Target, a Bacteroidota protein of the bacteriocin-protection (YdeI or OmpD-associated) family, possibly a single domain of it: MDYIVKNEKLVIQHIPGNGAWTYQLIIPNTKDIKGKWGELKVSGTIDDYEIKHKNLGPMKNSDKKMALNSDIRKSINKSGGDVVSVTLFLEKQNKINDTDEILECFRDAEVLEIFDKIDKSEQKLILMNIKKVATEDQKTEKILKAIVKLEKLKT

Starting binder, a nanobody (VHH) of 126 residues: QVQLVESGGGLVQAGGSLRLSCAVSGRTFDILSTGWFRQAPGKEREFVATIIWIDDRTLYADSVKGRFTISRDTAKNMVFLQMNSLKIEDTALYYCAVREMGSGGRLSDPSSYDYWGQGTQVTVSS

The two are predicted to dock like this:
Amino acid sequence: MDYIVKNEKLVIQHIPGNGAWTYQLIIPNTKDIKGKWGELKVSGTIDDYEIKHKNLGPMKNSDKKMALNSDIRKSINKSGGDVVSVTLFLEKQNKINDTDEILECFRDAEVLEIFDKIDKSEQKLILMNIKKVATEDQKTEKILKAIVKLEKLKT
Amino acid sequence: QVQLVESGGGLVQAGGSLRLSCAVSGRTFDILSTGWFRQAPGKEREFVATIIWIDDRTLYADSVKGRFTISRDTAKNMVFLQMNSLKIEDTALYYCAVREMGSGGRLSDPSSYDYWGQGTQVTVSS
């Protein structure tokens, strides 16, 4: 089992106006971990809450980040500025070419519900633009842009 | 695939102590936590304590905090519940339970535990 952090005390970061990424953790010592978008899945625990199959979000030349959704924050009764005990390990990597993997990324970023509400032709265009690019870095860039676009539609 | 055997239950006077044991065997490499739950007659099964195998962190229900201690022997795959300052309301059937990785959610949720022992009776008398 490839632990990234084990019983590490981390502060919940609060970045106002960042949609589902408004609350996040910066995971230490992850700057150099290689992987494509959707391939860096982690599982473990945050305080008394088990997390599974969560994405590490990209950060250029810095440690990776993980979004803390409202279900997690409510369950542990903590928010921005609070300290949590974190244990995470990397899961086996998966390809991101699958539509289900893209939709899971949207679910983790809490934009899946709004994606389901937009016009079906736009849904197809978003998925096609992600799936047709040649490199995994391009796929990651397209997914992040789609998440930002979808987050703006929630307000 | 995982087998659990509880022991250590019995009759004890209020204010006394008992130590419950849970032997965990079988395919144990995917275990996230081992916990104790209890059920009094006519009541729902309730969380007592759990120990997370990855990092040995422990979690307790508020009703037992400070009186009960969960621990484990990693070499023998044994989990223990030391119960001190027992009260009449601690009387229940105590279950050892194992949660494998992958369920998600709160570690105190009995519905997320995959394997259960048969239970051991603890009776606290006045």
């Amino acid at each position: 089992m490839d632990y990234i952090v084990k019983n590490e005390k981390l502060v919940i970061q609060h970045i106002p106006g960042n949609g589902a990424w408004t609350y996040q953790l910066i995971i230490p010592n992850t700057k150099d971990i290689k992987g494509k978008w959707g391939e860096l899945k982690v599982s473990g625990t945050i305080d008394d809450y088990e997390i599974k199959h969560k994405n590490l979000g990209p950060m250029k030349n810095s440690d990776k980040k993980m979004a803390l959704n409202s279900d997690i924050r409510k369950s542990i009764n903590k928010s921005g500025g609070d300290v949590v005990s974190v244990t995470l390990f990397l899961e086996k990597q998966n390809k991101i070419n699958d539509t289900d993997e893209i939709l899971e990324c949207f679910r983790d970023a809490e934009v899946l519900e709004i994606f389901d509400k937009i016009d079906k032709s736009e849904q197809k265009l978003i998925l096609m633009n992600i799936k047709k690019v040649a490199t995994e870095d391009q796929k990651t860039e397209k997914i992040l842009k789609a998440i930002v676009k979808l987050e703006k539609l929630k307000t | 695939q995982v087998q659990l055997v509880e022991s250590g239950g019995g009759l004890v006077q209020a204010g006394g102590s008992l130590r419950l044991s849970c032997a965990v065997s079988g395919r144990t490499f995917d275990i996230l936590s081992t916990g104790w739950f209890r059920q009094a007659p006519g009541k729902e099964r309730e969380f007592v304590a759990t120990i997370i195998w990855i990092d040995d962190r422990t979690l307790y229900a508020d009703s037992v905090k400070g009186r009960f201690t969960i621990s484990r022997d990693t070499a023998k795959n044994m989990v223990f519940l030391q119960m001190n300052s027992l009260k009449i309301e601690d009387t229940a059937l105590y279950y050892c339970a194992v949660r494998e990785m992958g369920s998600g959610g709160r570690l105190s949720d009995p519905s997320s535990y995959d394997y259960w022992g048969q239970g051991t009776q603890v009776t606290v008398s006045s």

The site combined two kinds of target surface. One was a strand face bearing K6, N7, S85, T87 and F89, bordered by M1 and Y3. The other was an acidic loop running from G44 to K52, which includes D47, D48 and E50 and lies near S75 on a helix. The nanobody's CDR2 lay against the strands and the start of that loop, while CDR3 ran along the loop, making hydrogen bonds through its backbone. Residues are numbered sequentially along each chain, without an antibody numbering scheme.

Nothing was measured in the lab: every structure and every effect on binding described here was computed. Each design was made from the best design so far and compared with it.

The first design carried R99K+S103E, both in CDR3. The binder's R99 had packed against the target's E50 and formed a salt bridge with it, while S103 only grazed that residue. This variant was predicted to bind less strongly than the start, and it was set aside. It had no reliable docked position, so its contacts could not be read. Lysine keeps the charge but lacks arginine's flat, branched tip for pairing with a carboxylate, and a glutamate at 103 brings negative charge near E50. Either could have been responsible.

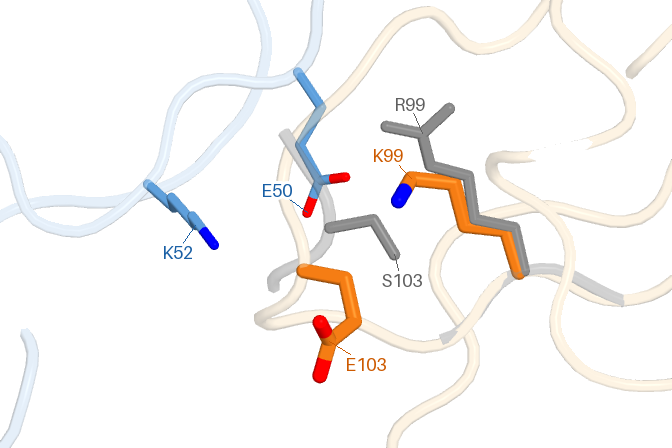
R99K+S103E laid onto the earlier design's pose near target E50 and K52, with old side chains gray, new ones orange and target residues blue. In every panel, a dashed line is a polar contact in that particular model; only those that persist from model to model count as bonds in the text.

R106M replaced a CDR3 arginine that had rested on the target's S75. Binding-wise, the prediction was an improvement, and this became the best design so far. Methionine kept the S75 contact and also packed against target D48 and Y49. The arginine had formed no salt bridge, so a flexible, nonpolar chain probably made better use of the space. CDR2 shifted too: the binder's I54 traded its packing on target Y3 and its backbone hydrogen bond to K6 for a backbone hydrogen bond to Y3, and binder D55 settled against target T87.

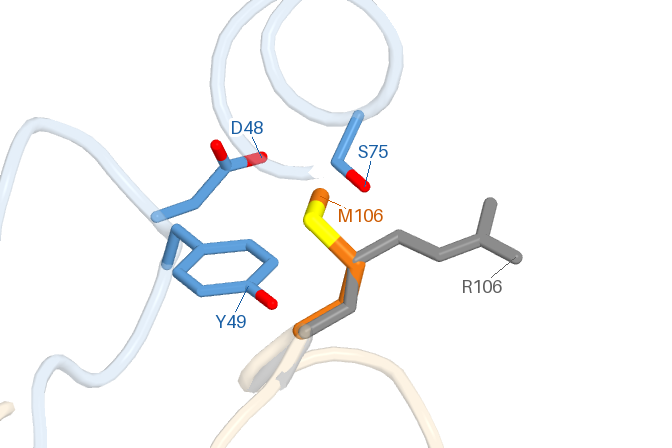
R106M with target D48, Y49 and S75.

S103P changed only the binder serine that brushed the target's E50. Predicted binding deteriorated sharply against the best design so far, and the edit was dropped. No dependable complex emerged. Position 103 sits in a glycine-rich stretch of CDR3 whose backbone hydrogen-bonded to E50. Proline has no amide hydrogen and restricts the backbone's angles, so it may have kept that stretch from taking the shape it needed.

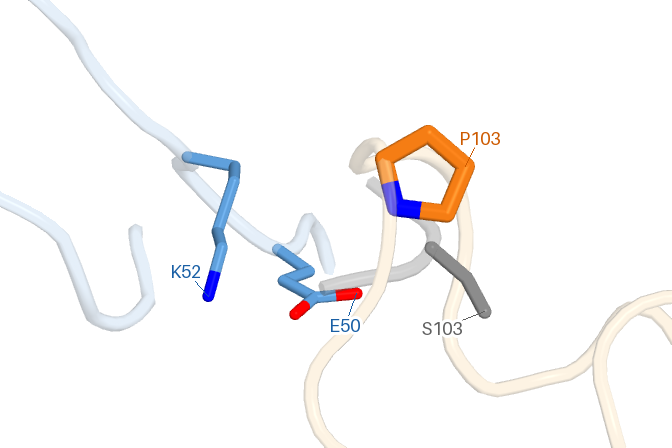
S103P with target E50 and K52.

R57N shortened a CDR2 arginine that had packed against target N7, D47 and S85 and hydrogen-bonded to T45 and the backbone of D47. With this edit applied, binding was expected to fall steeply, so the arginine stayed. The variant could not be placed on the target with confidence. Asparagine is short and neutral, and it likely lacked both the reach and the positive charge that suited the acidic loop around D47.

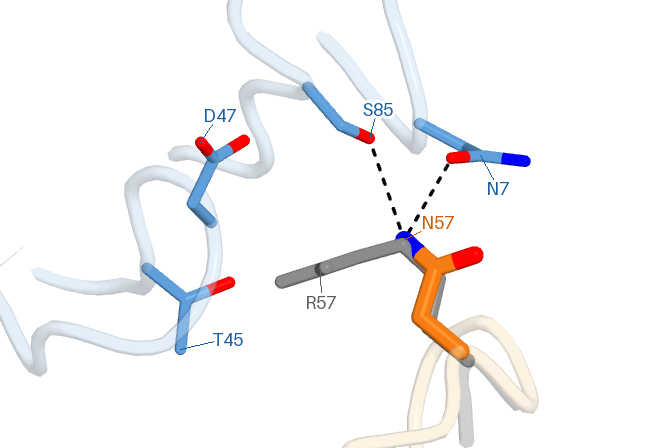
R57N with target N7, T45, D47 and S85.

I54Y+G104E edited CDR2 and CDR3 together. The binder's I54 had packed on target T87 and made a backbone hydrogen bond to Y3, and the backbone of G104 had bonded to target E50. The variant was predicted to bind far less strongly and was discarded. Its pose was too uncertain to interpret. A rigid tyrosine ring may have fitted the strand face poorly, or the glutamate may have been repelled by E50 while stiffening a turn that relied on glycine. The paired edits left the cause open.

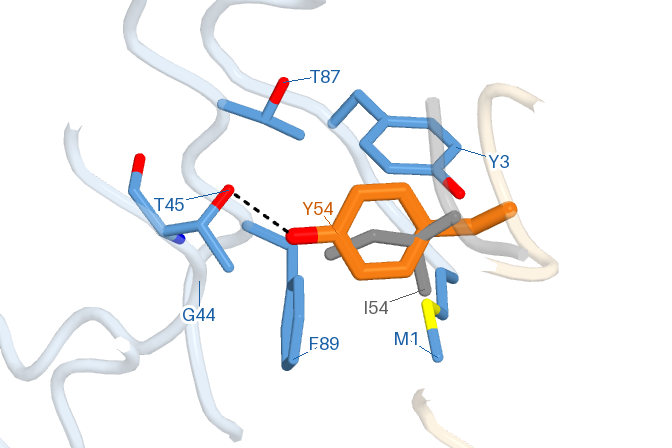
I54Y with target M1, Y3, G44, T45, T87 and F89.

D55S removed a CDR2 aspartate that had both packed against and hydrogen-bonded to the target's T87. In terms of modelled binding, the variant was about unchanged, and the best design so far kept D55. Serine still packed on T87 and made a backbone hydrogen bond to target N7. Elsewhere, binder I52 gained packing on target T45, I54 reached F89, and the S103 backbone bonded to E50, while binder R57 lost its contacts with N7, T45 and S85. The gains and losses appear to have balanced, which suggests the charge at 55 was dispensable.

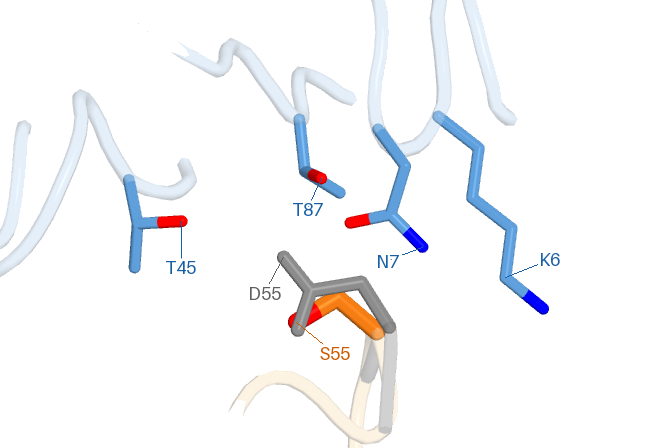
D55S with target K6, N7, T45 and T87.

D55G+G104R removed the side chain of the same aspartate on target T87 and gave one to the binder glycine whose backbone bonded to target E50. Computed binding deteriorated greatly relative to the best design so far, and neither edit was kept. No trustworthy pose was found. Since both negative and positive replacements of G104 had now accompanied large losses, the loss of glycine is a more economical explanation than charge. G104 was never changed alone, however, and a glycine at 55 could also have loosened CDR2.

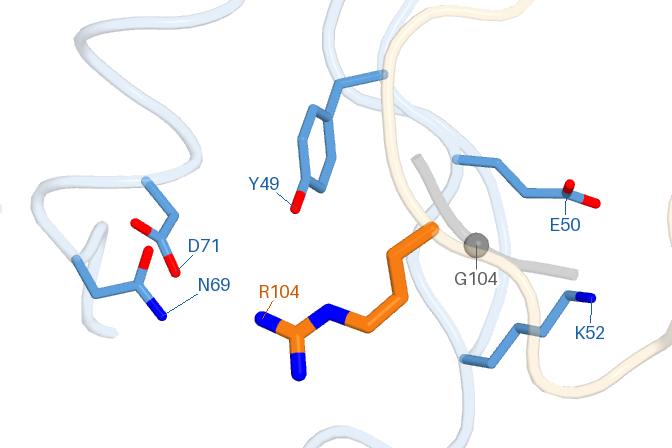
G104R with target Y49, E50, K52, N69 and D71.

I52N altered a CDR2 isoleucine that had only glancing contact with target T45 and D47. With the edit in place, binding was expected to go up, making this the best design so far. The asparagine itself did little more than graze T45. Around it, binder L32 gained packing on target T45 and D55 moved its packing from T87 to N7, while I54 packed on Y3 again but lost its backbone bond there and its contact with T87. A small polar residue may suit this polar patch better, though the contacts did not clearly explain the gain.

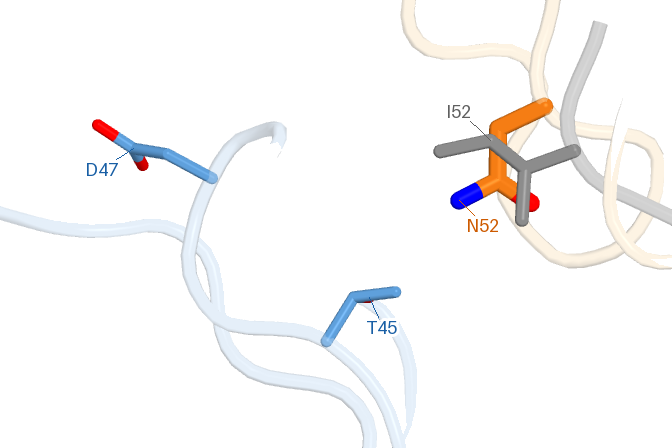
I52N with target T45 and D47.

I54M+S103Q came next. By this point the binder's I54 packed only on target Y3, and the S103 backbone hydrogen-bonded to target E50. The variant was predicted to bind more strongly, and both edits were carried forward. Methionine spread across target Y3, G44, T45, T87 and F89, while glutamine simply kept the backbone bond. Binder N52 now hydrogen-bonded to T45, and L32 lost its contact there. An unbranched, flexible side chain at 54 plausibly followed this surface better than isoleucine had, but the two edits were not separated, so neither can take the credit alone.

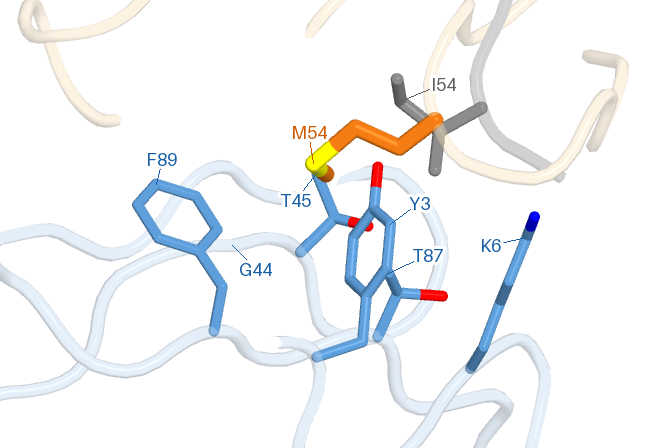
I54M with target Y3, K6, G44, T45, T87 and F89.

L59Y+M106H put rings at two binder positions flanking the target's D48. L59 had packed on that residue, and M106 on D48, Y49 and S75. As for binding, the variant was modelled as severely impaired, and it went no further. It did not settle into a credible complex. Tyrosine may have crowded D48, or the shorter, stiffer and more polar histidine may have failed to reproduce methionine's packing.

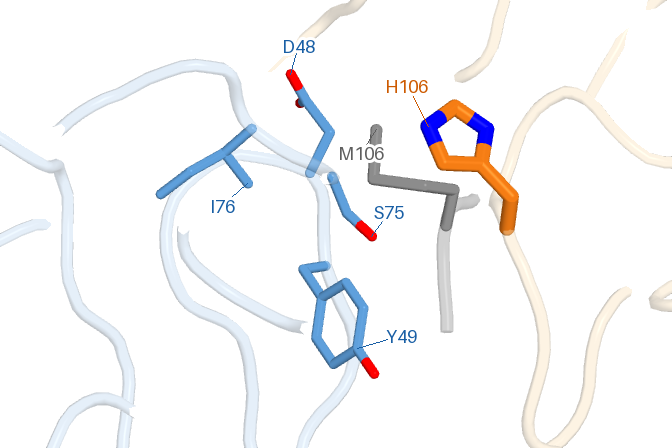
M106H laid onto the earlier design's pose, with target D48, Y49, S75 and I76.

N52Q+R57I changed two CDR2 residues. The binder's N52 had hydrogen-bonded to target T45. R57 by now formed salt bridges with target D47 and D48, packed on D47 and S85 and hydrogen-bonded to S85, although it lay close to the like-charged K9. Predicted binding fell far below that of the best design so far, and both edits were abandoned. The pose was again unreliable. Isoleucine cannot make the arginine's polar interactions, and R57N suggests that losing the arginine could have been enough. The effect of the longer amide at 52 remained unknown.

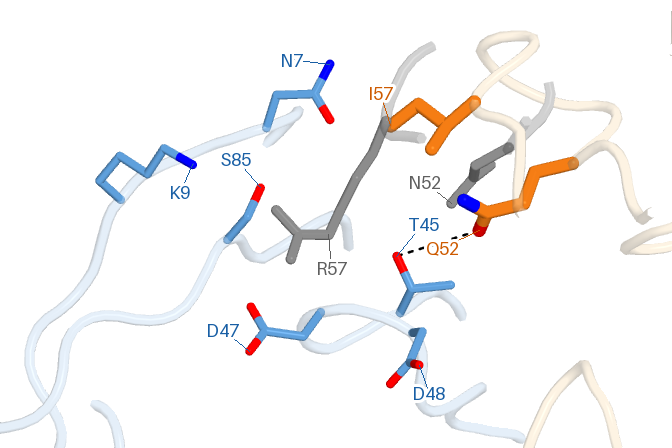
N52Q+R57I with target N7, K9, T45, D47, D48 and S85.

Q103H+P110E made two changes in CDR3. The binder's Q103 had bonded to target E50 through its backbone, and P110 had no lasting contact with the target. With these applied, binding was expected to rise, and the variant became the best design so far. Histidine kept the same backbone bond and E110 stayed clear of the target, so the contacts offered no explanation. Either edit might have shifted the preferred shape of CDR3.

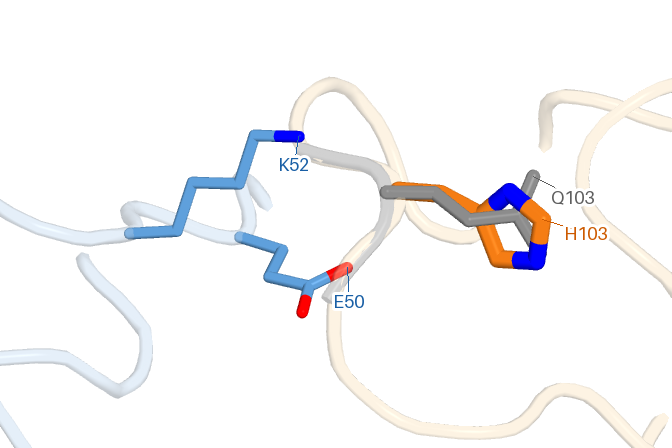
Q103H, with the old binder laid onto the new pose, near target E50 and K52.

H103P replaced the new binder histidine, whose backbone bonded to target E50. This variant was predicted to bind much less strongly, and H103 was retained. As with S103P, no convincing complex formed. Serine, glutamine and histidine had all supported the backbone bond, so proline's missing amide hydrogen or its rigidity is the likely problem.

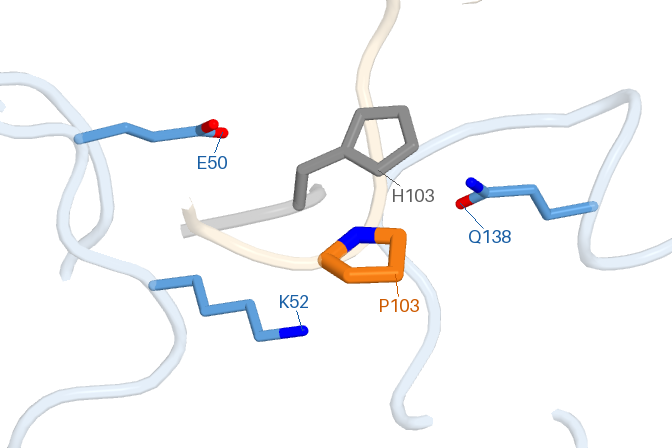
H103P laid onto the earlier design's pose, with target E50, K52 and Q138.

T58A trimmed a CDR2 threonine that had only skimmed the target's D48. Binding-wise, the variant was predicted to be essentially the same, and the edit was not adopted. Alanine made no persistent contact with the target. Although it sits between the interface residues R57 and L59, the binder's threonine seems to have contributed little.

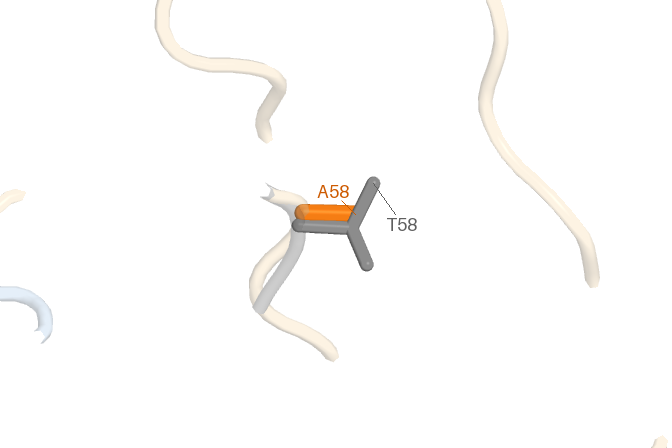
T58A, with no target residue close enough to be drawn.

L107F enlarged a CDR3 leucine whose backbone had hydrogen-bonded to the backbone of target D48. Computed binding deteriorated against the best design so far, and the leucine stayed. Phenylalanine kept that bond and packed on target T45, D48 and E50, and binder R57 gained packing on D48. However, binder N52 lost its hydrogen bond to T45, and M54 lost its packing on G44 and T45. The ring probably made its new contacts by displacing more useful ones from CDR2.

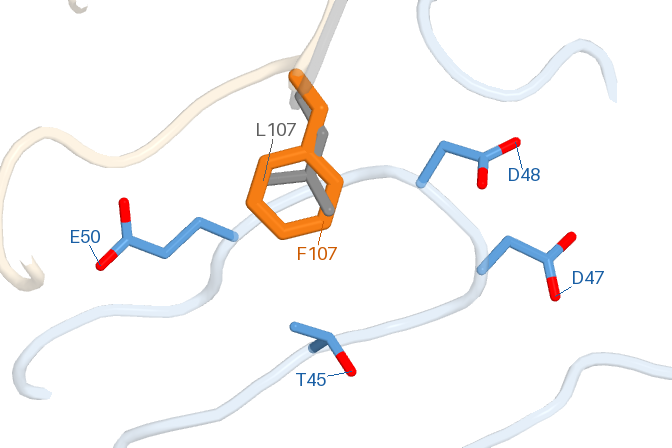
L107F with target T45, D47, D48 and E50.

The best design overall carried I52N+I54M+S103H+R106M+P110E relative to the start. It had a confidently modelled interface and was predicted to bind far better than the starting nanobody.

Final binder: QVQLVESGGGLVQAGGSLRLSCAVSGRTFDILSTGWFRQAPGKEREFVATINWMDDRTLYADSVKGRFTISRDTAKNMVFLQMNSLKIEDTALYYCAVREMGHGGMLSDESSYDYWGQGTQVTVSS

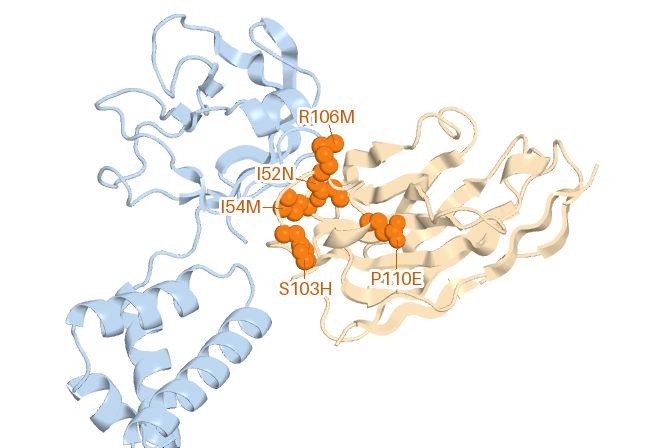
The whole final complex, with the target pale blue, the binder pale orange and the side chains that differ from the start as orange spheres.

The predictions favor a binder that grips the target's acidic loop with both backbone and positive charge. The backbone of binder residues 102 to 105 bonded to target E50, with G102 also reaching K52, and the backbone of L107 paired with D48. This stretch appears to need its flexibility, so G104 is best kept, while position 103 accepts serine, glutamine or histidine. Arginine is favored at binder 57, facing target D47 and D48, and more tentatively at 99, facing E50.

Around these polar contacts, the predictions favor flexible, nonpolar side chains: methionine at binder 106 against target D48, Y49 and S75, and probably at 54 across Y3, G44, T45, T87 and F89. A small amide at binder 52 suits target T45, and leucine is preferred to phenylalanine at 107. Binder positions 55 and 58 tolerated serine and alanine, respectively. Binder M101 on target M1 and F89, L32 on E50 and the salt bridge from R27 to target D137 were part of the final interface but were never tested.

The clearest things to avoid are proline at binder 103, loss of the arginine at 57, and extra bulk at 107. Charged residues at 104, tyrosine at 54 or 59, and histidine at 106 are also suspect, although each was tried only alongside another edit.